User: How does a nanobody grip a site where oily methionines lie among threonines, lysines and strand backbone that needs hydrogen-bond partners? The target is a copper-binding protein from Sphingomonadaceae.

Target sequence: MKLTHSMRAASILLLVPIATGAFAQAGKPSAAAMKTGNGMGAITAVDAKGGTVTIKHGPIPSIGWPAMTMTFKAAPPSLLKGLRSGQRVAFTARAKGMAAEVTAISPH

Starting nanobody: EVQLVESGGGLVQPGRSLTLSCAASGFTSNIIQTGWYRQAPGKQRELVAAINRYGAYYADSVKGRFTISRDNAKNSIYLQMNSLRPEDTALYYCARQILRPSGVEAVWGQGTQVTVSS

Reply: It has to cover nonpolar surface while satisfying the polar groups it buries. The structures and binding outcomes here are all predictions, with no affinity measurements behind them. Numbering runs sequentially along each chain rather than by an antibody scheme. Each mutant is built on and compared with the parent sequence, meaning the best design so far.

User: Does Y54S/Y58V/Q97L/A106K weaken or strengthen association with the target?

Reply: It greatly weakens the predicted association, leaving no reliable pose. In the parent, binder Tyr54 in CDR2 rests against target Thr54 and Thr69. In CDR3, Gln97 hydrogen-bonds to the backbone of target Thr71 and joins Ala106 against target Met98. Serine offers less packing surface and a leucine side chain cannot make that bond, but the mutations' effects cannot be separated.

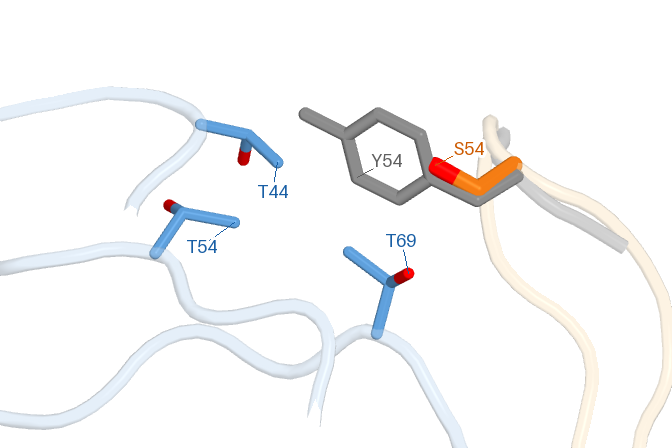
Y54S is overlaid on the parent pose near target Thr44, Thr54 and Thr69, with the old side chain gray, the new one orange and target residues blue. Only one of the repeated predictions is pictured each time, with dashes for its possible hydrogen bonds; some don't hold up in repeat predictions, and the text doesn't count them.

User: Classify the effect of G35P/Y57R on binding as increased, decreased or unchanged.

Reply: Sharply decreased, in the prediction, with no dependable placement. Binder Tyr57 lies against target Met68, a nonpolar partner that probably suits a ring better than charged arginine. Binder Gly35 only grazes target Met98, although proline there could distort the nanobody's own backbone.

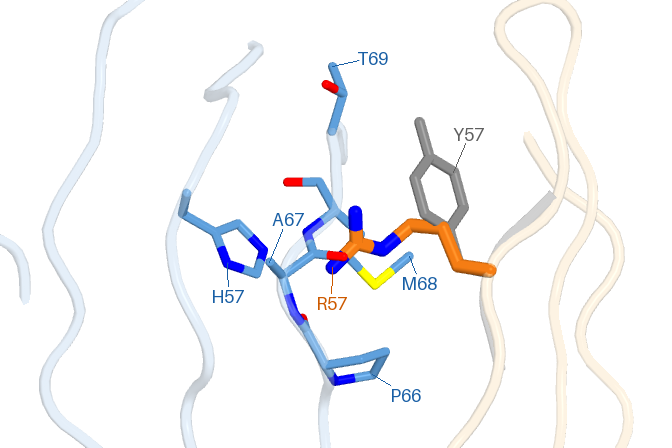
Y57R is overlaid on the parent pose near target Met68 and Thr69.

User: Does N52L/Y54R/Y57R/G103N reduce the binder's hold?

Reply: Yes, the modelled hold is greatly reduced, and no clear pose emerges. Leucine cannot reproduce the hydrogen bond from binder Asn52 to the backbone of target Thr69, and the neighbouring tyrosines that pack against the target both become charged. Binder Gly103 only brushes target Lys73.

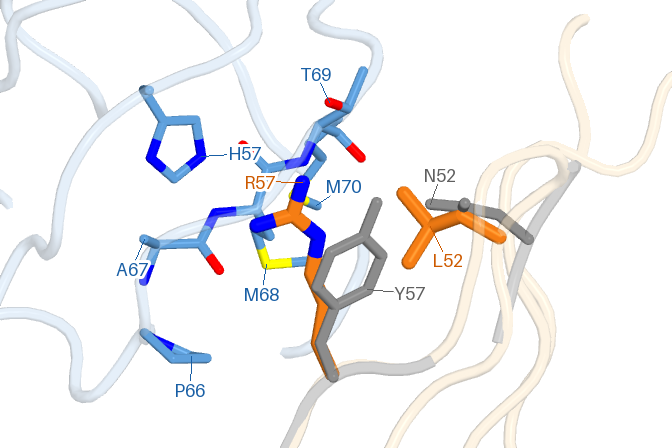
Y57R and N52L are overlaid near target Met68, Thr69 and Met70.

User: How does Q33F/Y58V/R96W/A106L compare with the parent sequence in affinity?

Reply: Its predicted affinity falls far short, and its placement is uncertain. Binder Gln33, Arg96 and Ala106 all border target Met98, with Gln33 also skimming target Met68 through Met70. Bulkier side chains may crowd this area.

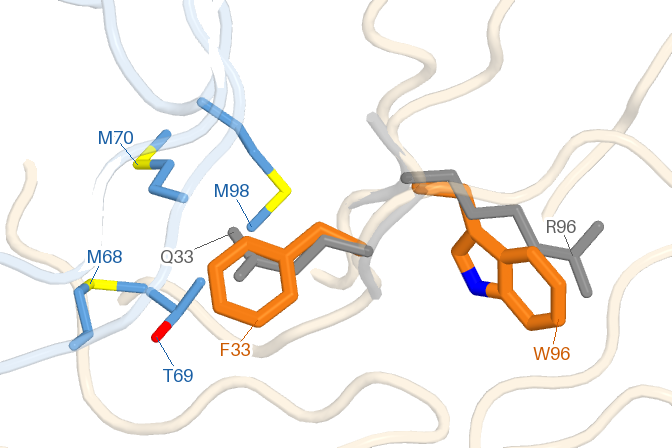
Q33F and R96W are overlaid near target Met68, Met70 and Met98.

User: Does G35L/Y54S/G103W/A106I weaken or strengthen the association?

Reply: It is predicted to weaken it severely. Binder positions 35 and 106 gain bulk beside target Met98, while the ring covering target Thr54 and Thr69 disappears. Either could hurt, but there is no trustworthy pose to distinguish them.

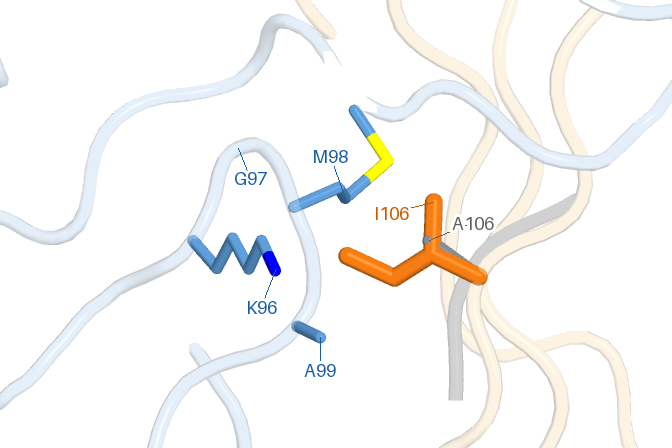
A106I is overlaid near target Lys96, Gly97, Met98 and Ala99.

User: Is binding increased, decreased or unchanged with G35D/N52T/Y54V/S102T?

Reply: Predicted binding is decreased, and the nanobody sits differently. Binder Thr52 and Val54 make no lasting contact, whereas their predecessors both engage target Thr69. Binder Asp35 now grazes target Pro59, and binder Thr102 grazes target Ala42 and Lys56, apparently a poor exchange for the CDR2 contacts.

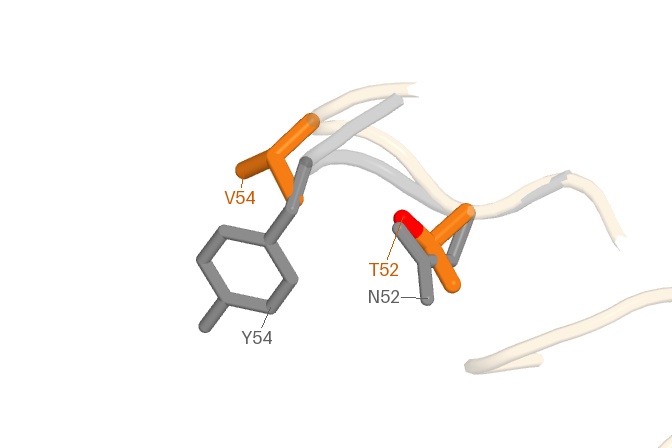
Y54V and N52T are shown with the parent binder laid onto the mutant's pose.

User: Does Y54T/R96V/G103E/A106Y loosen the hold on the target?

Reply: Yes, the computed hold is much looser, with no convincing pose. Threonine probably cannot cover the target threonines as binder Tyr54 does, and a tyrosine at binder position 106 may be too large beside target Met98.

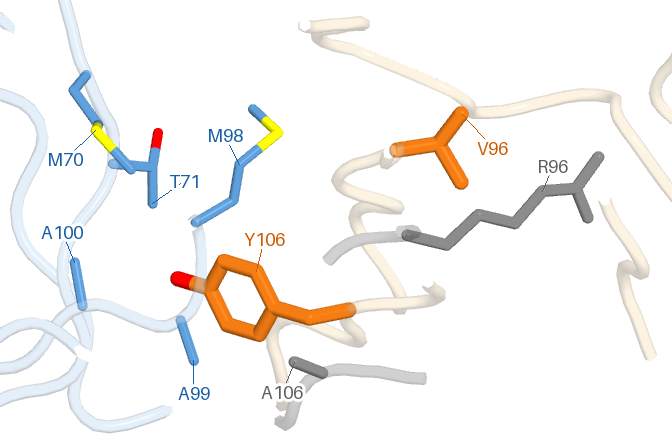
A106Y and R96V are shown with target Met70, Thr71, Met98 and Ala99.

User: How does the affinity of Y54Q/Y57E compare with the parent's?

Reply: It is expected to fall far below it, and no pose is well supported. The binder rings lying on target Thr54, Thr69 and Met68 give way to flexible polar chains. This suggests that hydrogen-bonding ability alone cannot replace their broad packing surface.

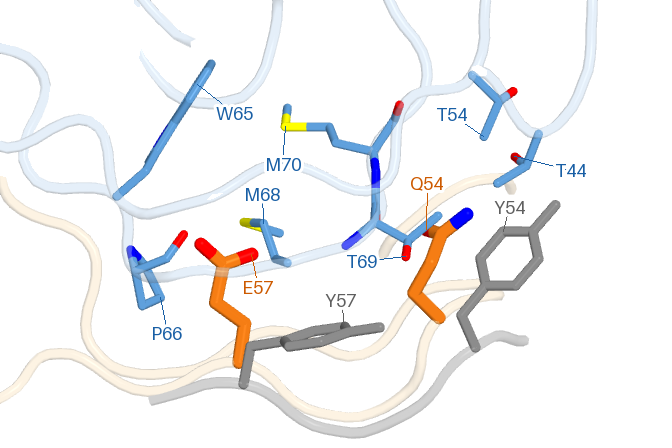
Y57E and Y54Q are overlaid near target Thr54, Met68 and Thr69.

User: Does A95F weaken or strengthen the association?

Reply: It weakens the predicted association. Binder Phe95 still packs against target Met98, as alanine does. However, binder framework residues Tyr37 and Trp108 lose their packing against target Gly97, and Tyr37 loses its hydrogen bond to that backbone. The larger ring seems to wedge these surfaces apart.

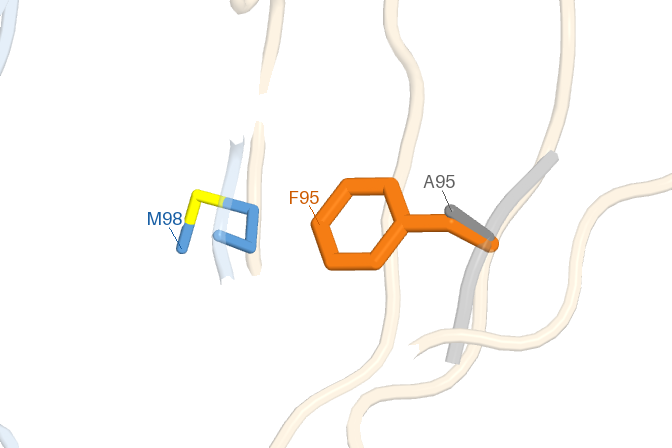
A95F is shown beside target Met98, with the parent binder laid onto the mutant's pose.

User: Classify binding with Y54R alone as increased, decreased or unchanged.

Reply: Greatly decreased, according to the prediction. Replacing the ring over target Thr54 and Thr69 with arginine is enough to leave no reliable pose, so a flat, neutral side chain probably fits there better than a long, charged one. This mutation could also account for the earlier mutant containing it.

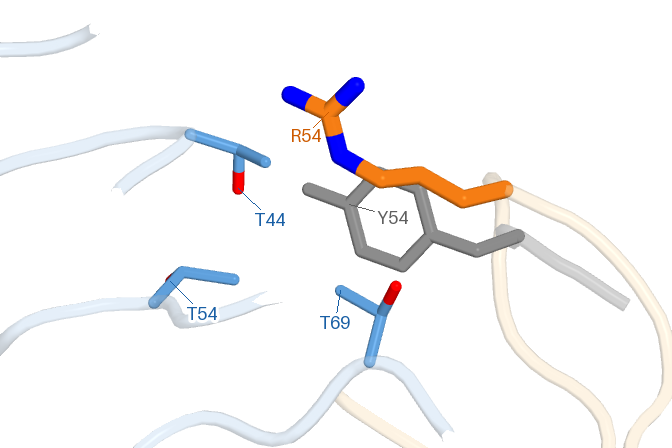
Y54R is shown with target Thr44, Thr54 and Thr69.

User: Does N30S/Q33E/Y54R/V104S reduce the hold?

Reply: Yes, the predicted hold drops steeply, and the placement is unresolved. Y54R does that by itself, so little can be learned about the others. In the parent, binder Asn30 has no consistent target contact, while Gln33 and Val104 make only light ones.

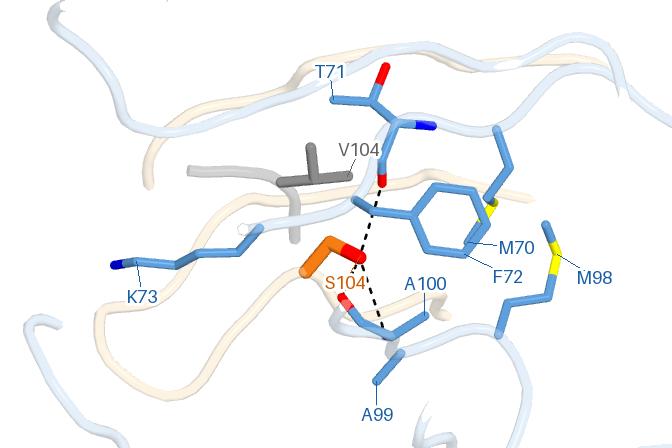
V104S is shown with target Thr71, Lys73 and Ala99.

User: Where does Q33E/Y57R/Q97R/S102G stand against the parent sequence in affinity?

Reply: Far behind in predicted affinity, without a credible pose. The binder loses its ring against target Met68 and gains charges near target Met98. Arginine may also be too long to keep the bond from binder Gln97 to the backbone of target Thr71.

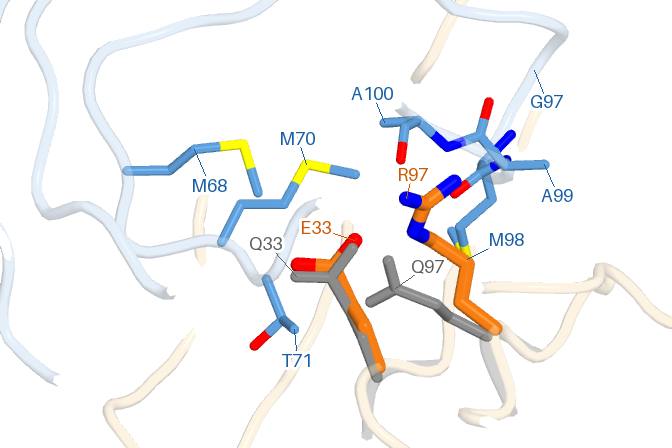
Q97R and Q33E are overlaid near target Met70, Thr71 and Met98.

User: Does T34P/Y54R/Y57F/E105D weaken or strengthen the association?

Reply: It greatly weakens the modelled association, giving no clear pose. Phenylalanine keeps a ring that could meet target Met68, but Y54R masks whether that is tolerated. Binder Thr34 and Glu105 touch the target only lightly in the parent.

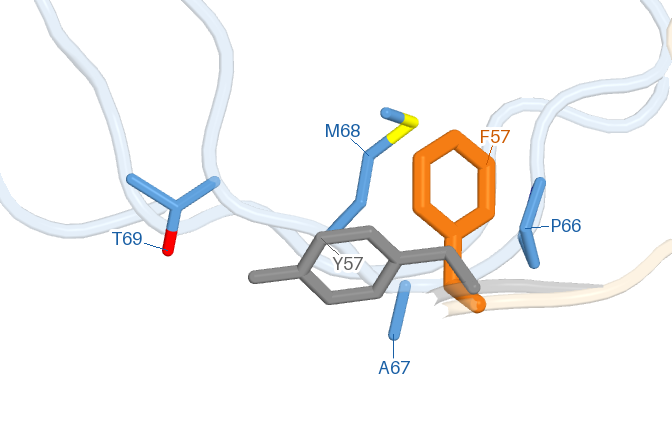
Y57F is overlaid near target Pro66, Ala67, Met68 and Thr69.

User: Is binding increased, decreased or unchanged with G103Y?

Reply: Predicted binding is increased, and this mutant becomes the parent sequence. Binder Tyr103 only brushes target Lys73, just as glycine does. The gains come from its CDR3 neighbours: the backbones of Arg100 and Pro101 now hydrogen-bond to that lysine, and Val104 packs against it. Replacing flexible glycine may favor a loop shape that wraps the lysine.

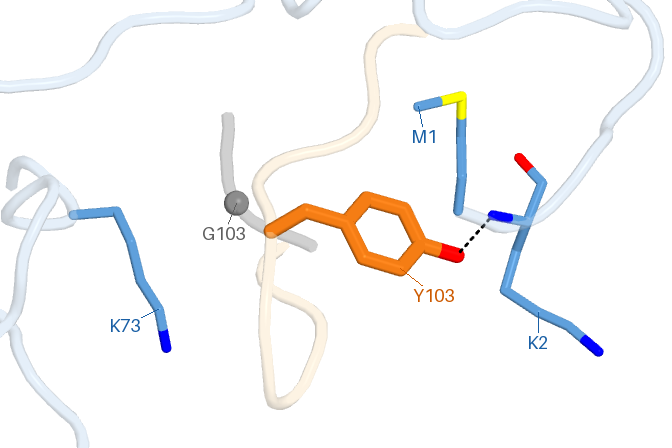
G103Y is shown with target Met1, Lys2 and Lys73.

User: Does adding T34M/P101R reduce the hold?

Reply: No, the predicted hold becomes firmer, and both mutations carry forward. Binder Arg101 keeps the backbone hydrogen bond to target Lys73, and binder Met34 only grazes target Met98, as threonine does. Binder Gln97 gains packing against target Ala99, while binder Ala95 loses it against target Met98. These small shifts do not clearly explain the gain.

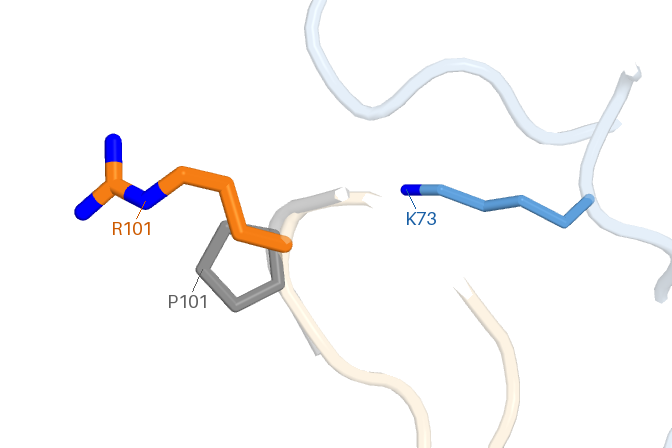
P101R is shown with target Lys73.

User: How does Y57S/L99D compare with this parent in affinity?

Reply: Its computed affinity falls far short, with no dependable pose. In this parent, binder Tyr57 packs against target Met68 and hydrogen-bonds to the backbone of target Thr69, while binder Leu99 lies against target Thr52 and Lys73. Both replacements give up nonpolar surface, and any attraction between aspartate and the lysine appears insufficient to compensate.

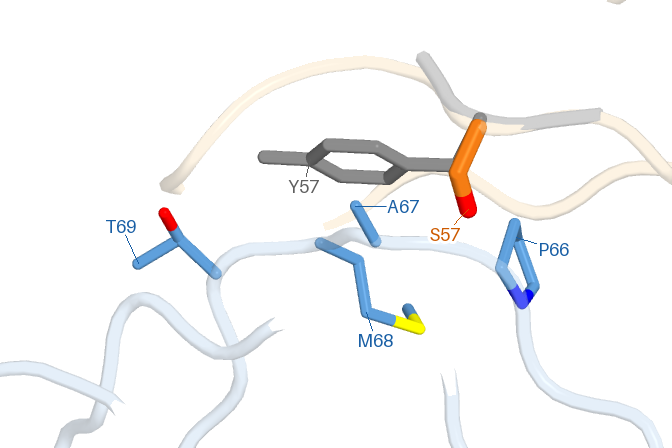
Y57S is overlaid near target Met68 and Thr69.

User: Does R101G/S102K/Y103W/A106D weaken or strengthen the association?

Reply: It is expected to weaken it greatly, and the placement becomes uncertain. Binder residues 101 to 103 border target Lys73, where glycine could slacken the loop and another lysine could be repelled. Binder Asp106 brings charge near target Lys96 and Ala99. No single cause can be isolated.

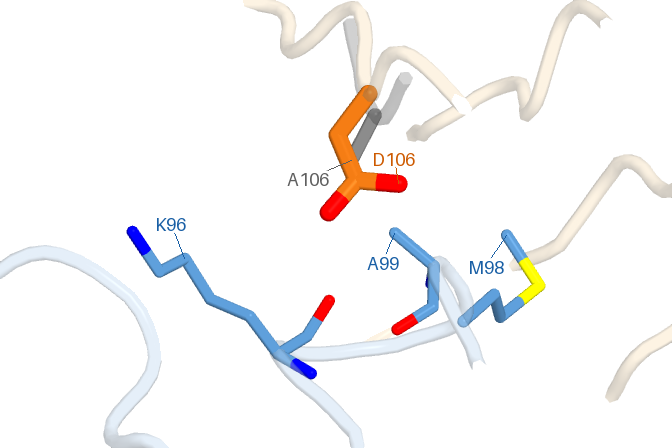
A106D is overlaid near target Lys96, Met98 and Ala99.

User: Classify the effect of Y58V on binding as increased, decreased or unchanged.

Reply: About unchanged in the prediction, so the parent keeps Tyr58. Either side chain only skims target Pro66, and a hydrogen bond from binder Gln39 to target Ser30 disappears at little apparent cost. Unlike binder Tyr54, this ring seems peripheral.

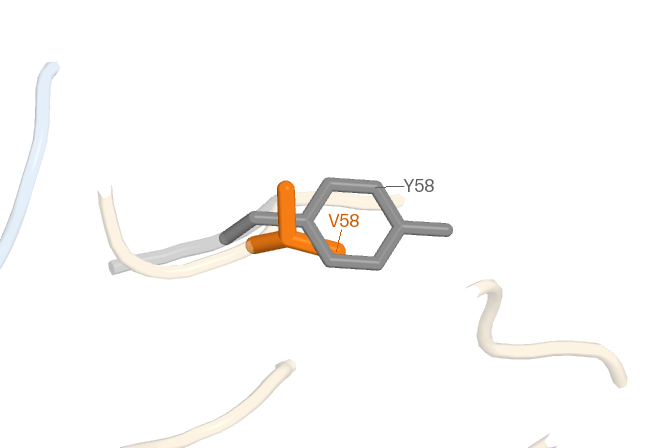
Y58V is shown with no target residue close enough to draw.

User: Does S29E/L99F/Y103G/A106P reduce the hold?

Reply: No, the modelled hold becomes firmer, and this mutant becomes the parent sequence. Binder Phe99 keeps leucine's packing against target Thr52 and Lys73 and extends it to Thr71. Binder Pro106 packs against target Lys96 and Ala99, which alanine only brushes. Binder Glu29 makes no lasting contact, and position 103 returns to glycine.

Elsewhere, binder Tyr57 trades its hydrogen bond to target Thr69 for packing, and binder Gln39 and Arg45 lose their bonds to target Ser30. The fuller CDR3 packing plausibly outweighs those losses, though none of these mutations is tested alone on this parent.

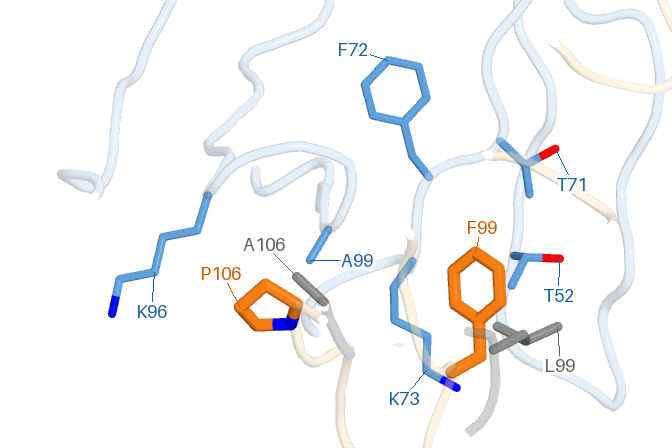
L99F and A106P are shown with target Thr52, Thr71, Lys73, Lys96 and Ala99.

User: Which design is best overall?

Reply: The one carrying S29E/T34M/L99F/P101R/A106P relative to the start. It is predicted to bind far better than the starting nanobody, with a confidently modelled interface.

Final sequence: EVQLVESGGGLVQPGRSLTLSCAASGFTENIIQMGWYRQAPGKQRELVAAINRYGAYYADSVKGRFTISRDNAKNSIYLQMNSLRPEDTALYYCARQIFRRSGVEPVWGQGTQVTVSS

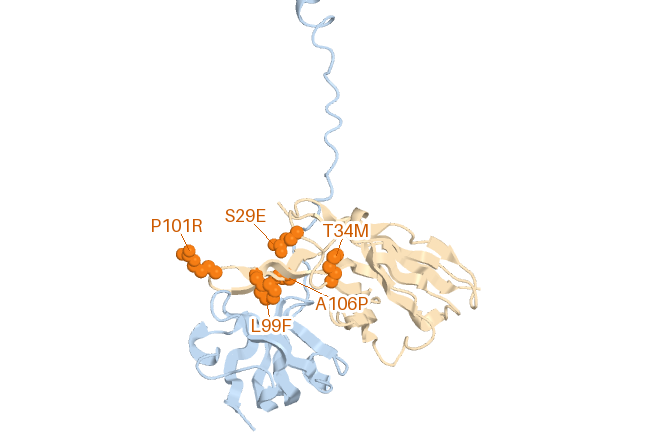
The final complex shows the target in pale blue and the binder in pale orange, with side chains that differ from the start as orange spheres.

User: What does this target want from a binder?

Reply: The predictions favor aromatic rings over its strand surface, supported by neutral hydrogen bonds to its backbone. Binder Tyr54 covers target Thr54 and Thr69, and binder Tyr57 covers target Met68 and Thr69. Every mutant replacing either fares worse, though only position 54 is tested alone. Binder Asn52 and Gln33 supply amides that bond to the backbones of target Thr69 and Thr71, respectively.

In CDR3, the favored design has Phe99 against target Thr52, Thr71 and Lys73, and compact Pro106 against target Lys96 and Ala99. Binder Val104 and the Arg100 backbone also engage target Lys73, and here they do so without a tyrosine at binder position 103. The framework contributes too, with binder Tyr37 and Trp108 against target Gly97, and binder Leu47 against target Trp65.

The predictions argue for keeping binder position 95 small and avoiding arginine at 54. More tentatively, since the evidence comes from combined mutations, they disfavor small or charged replacements for Tyr54 and Tyr57, and bulky or charged side chains at binder positions 35 and 106.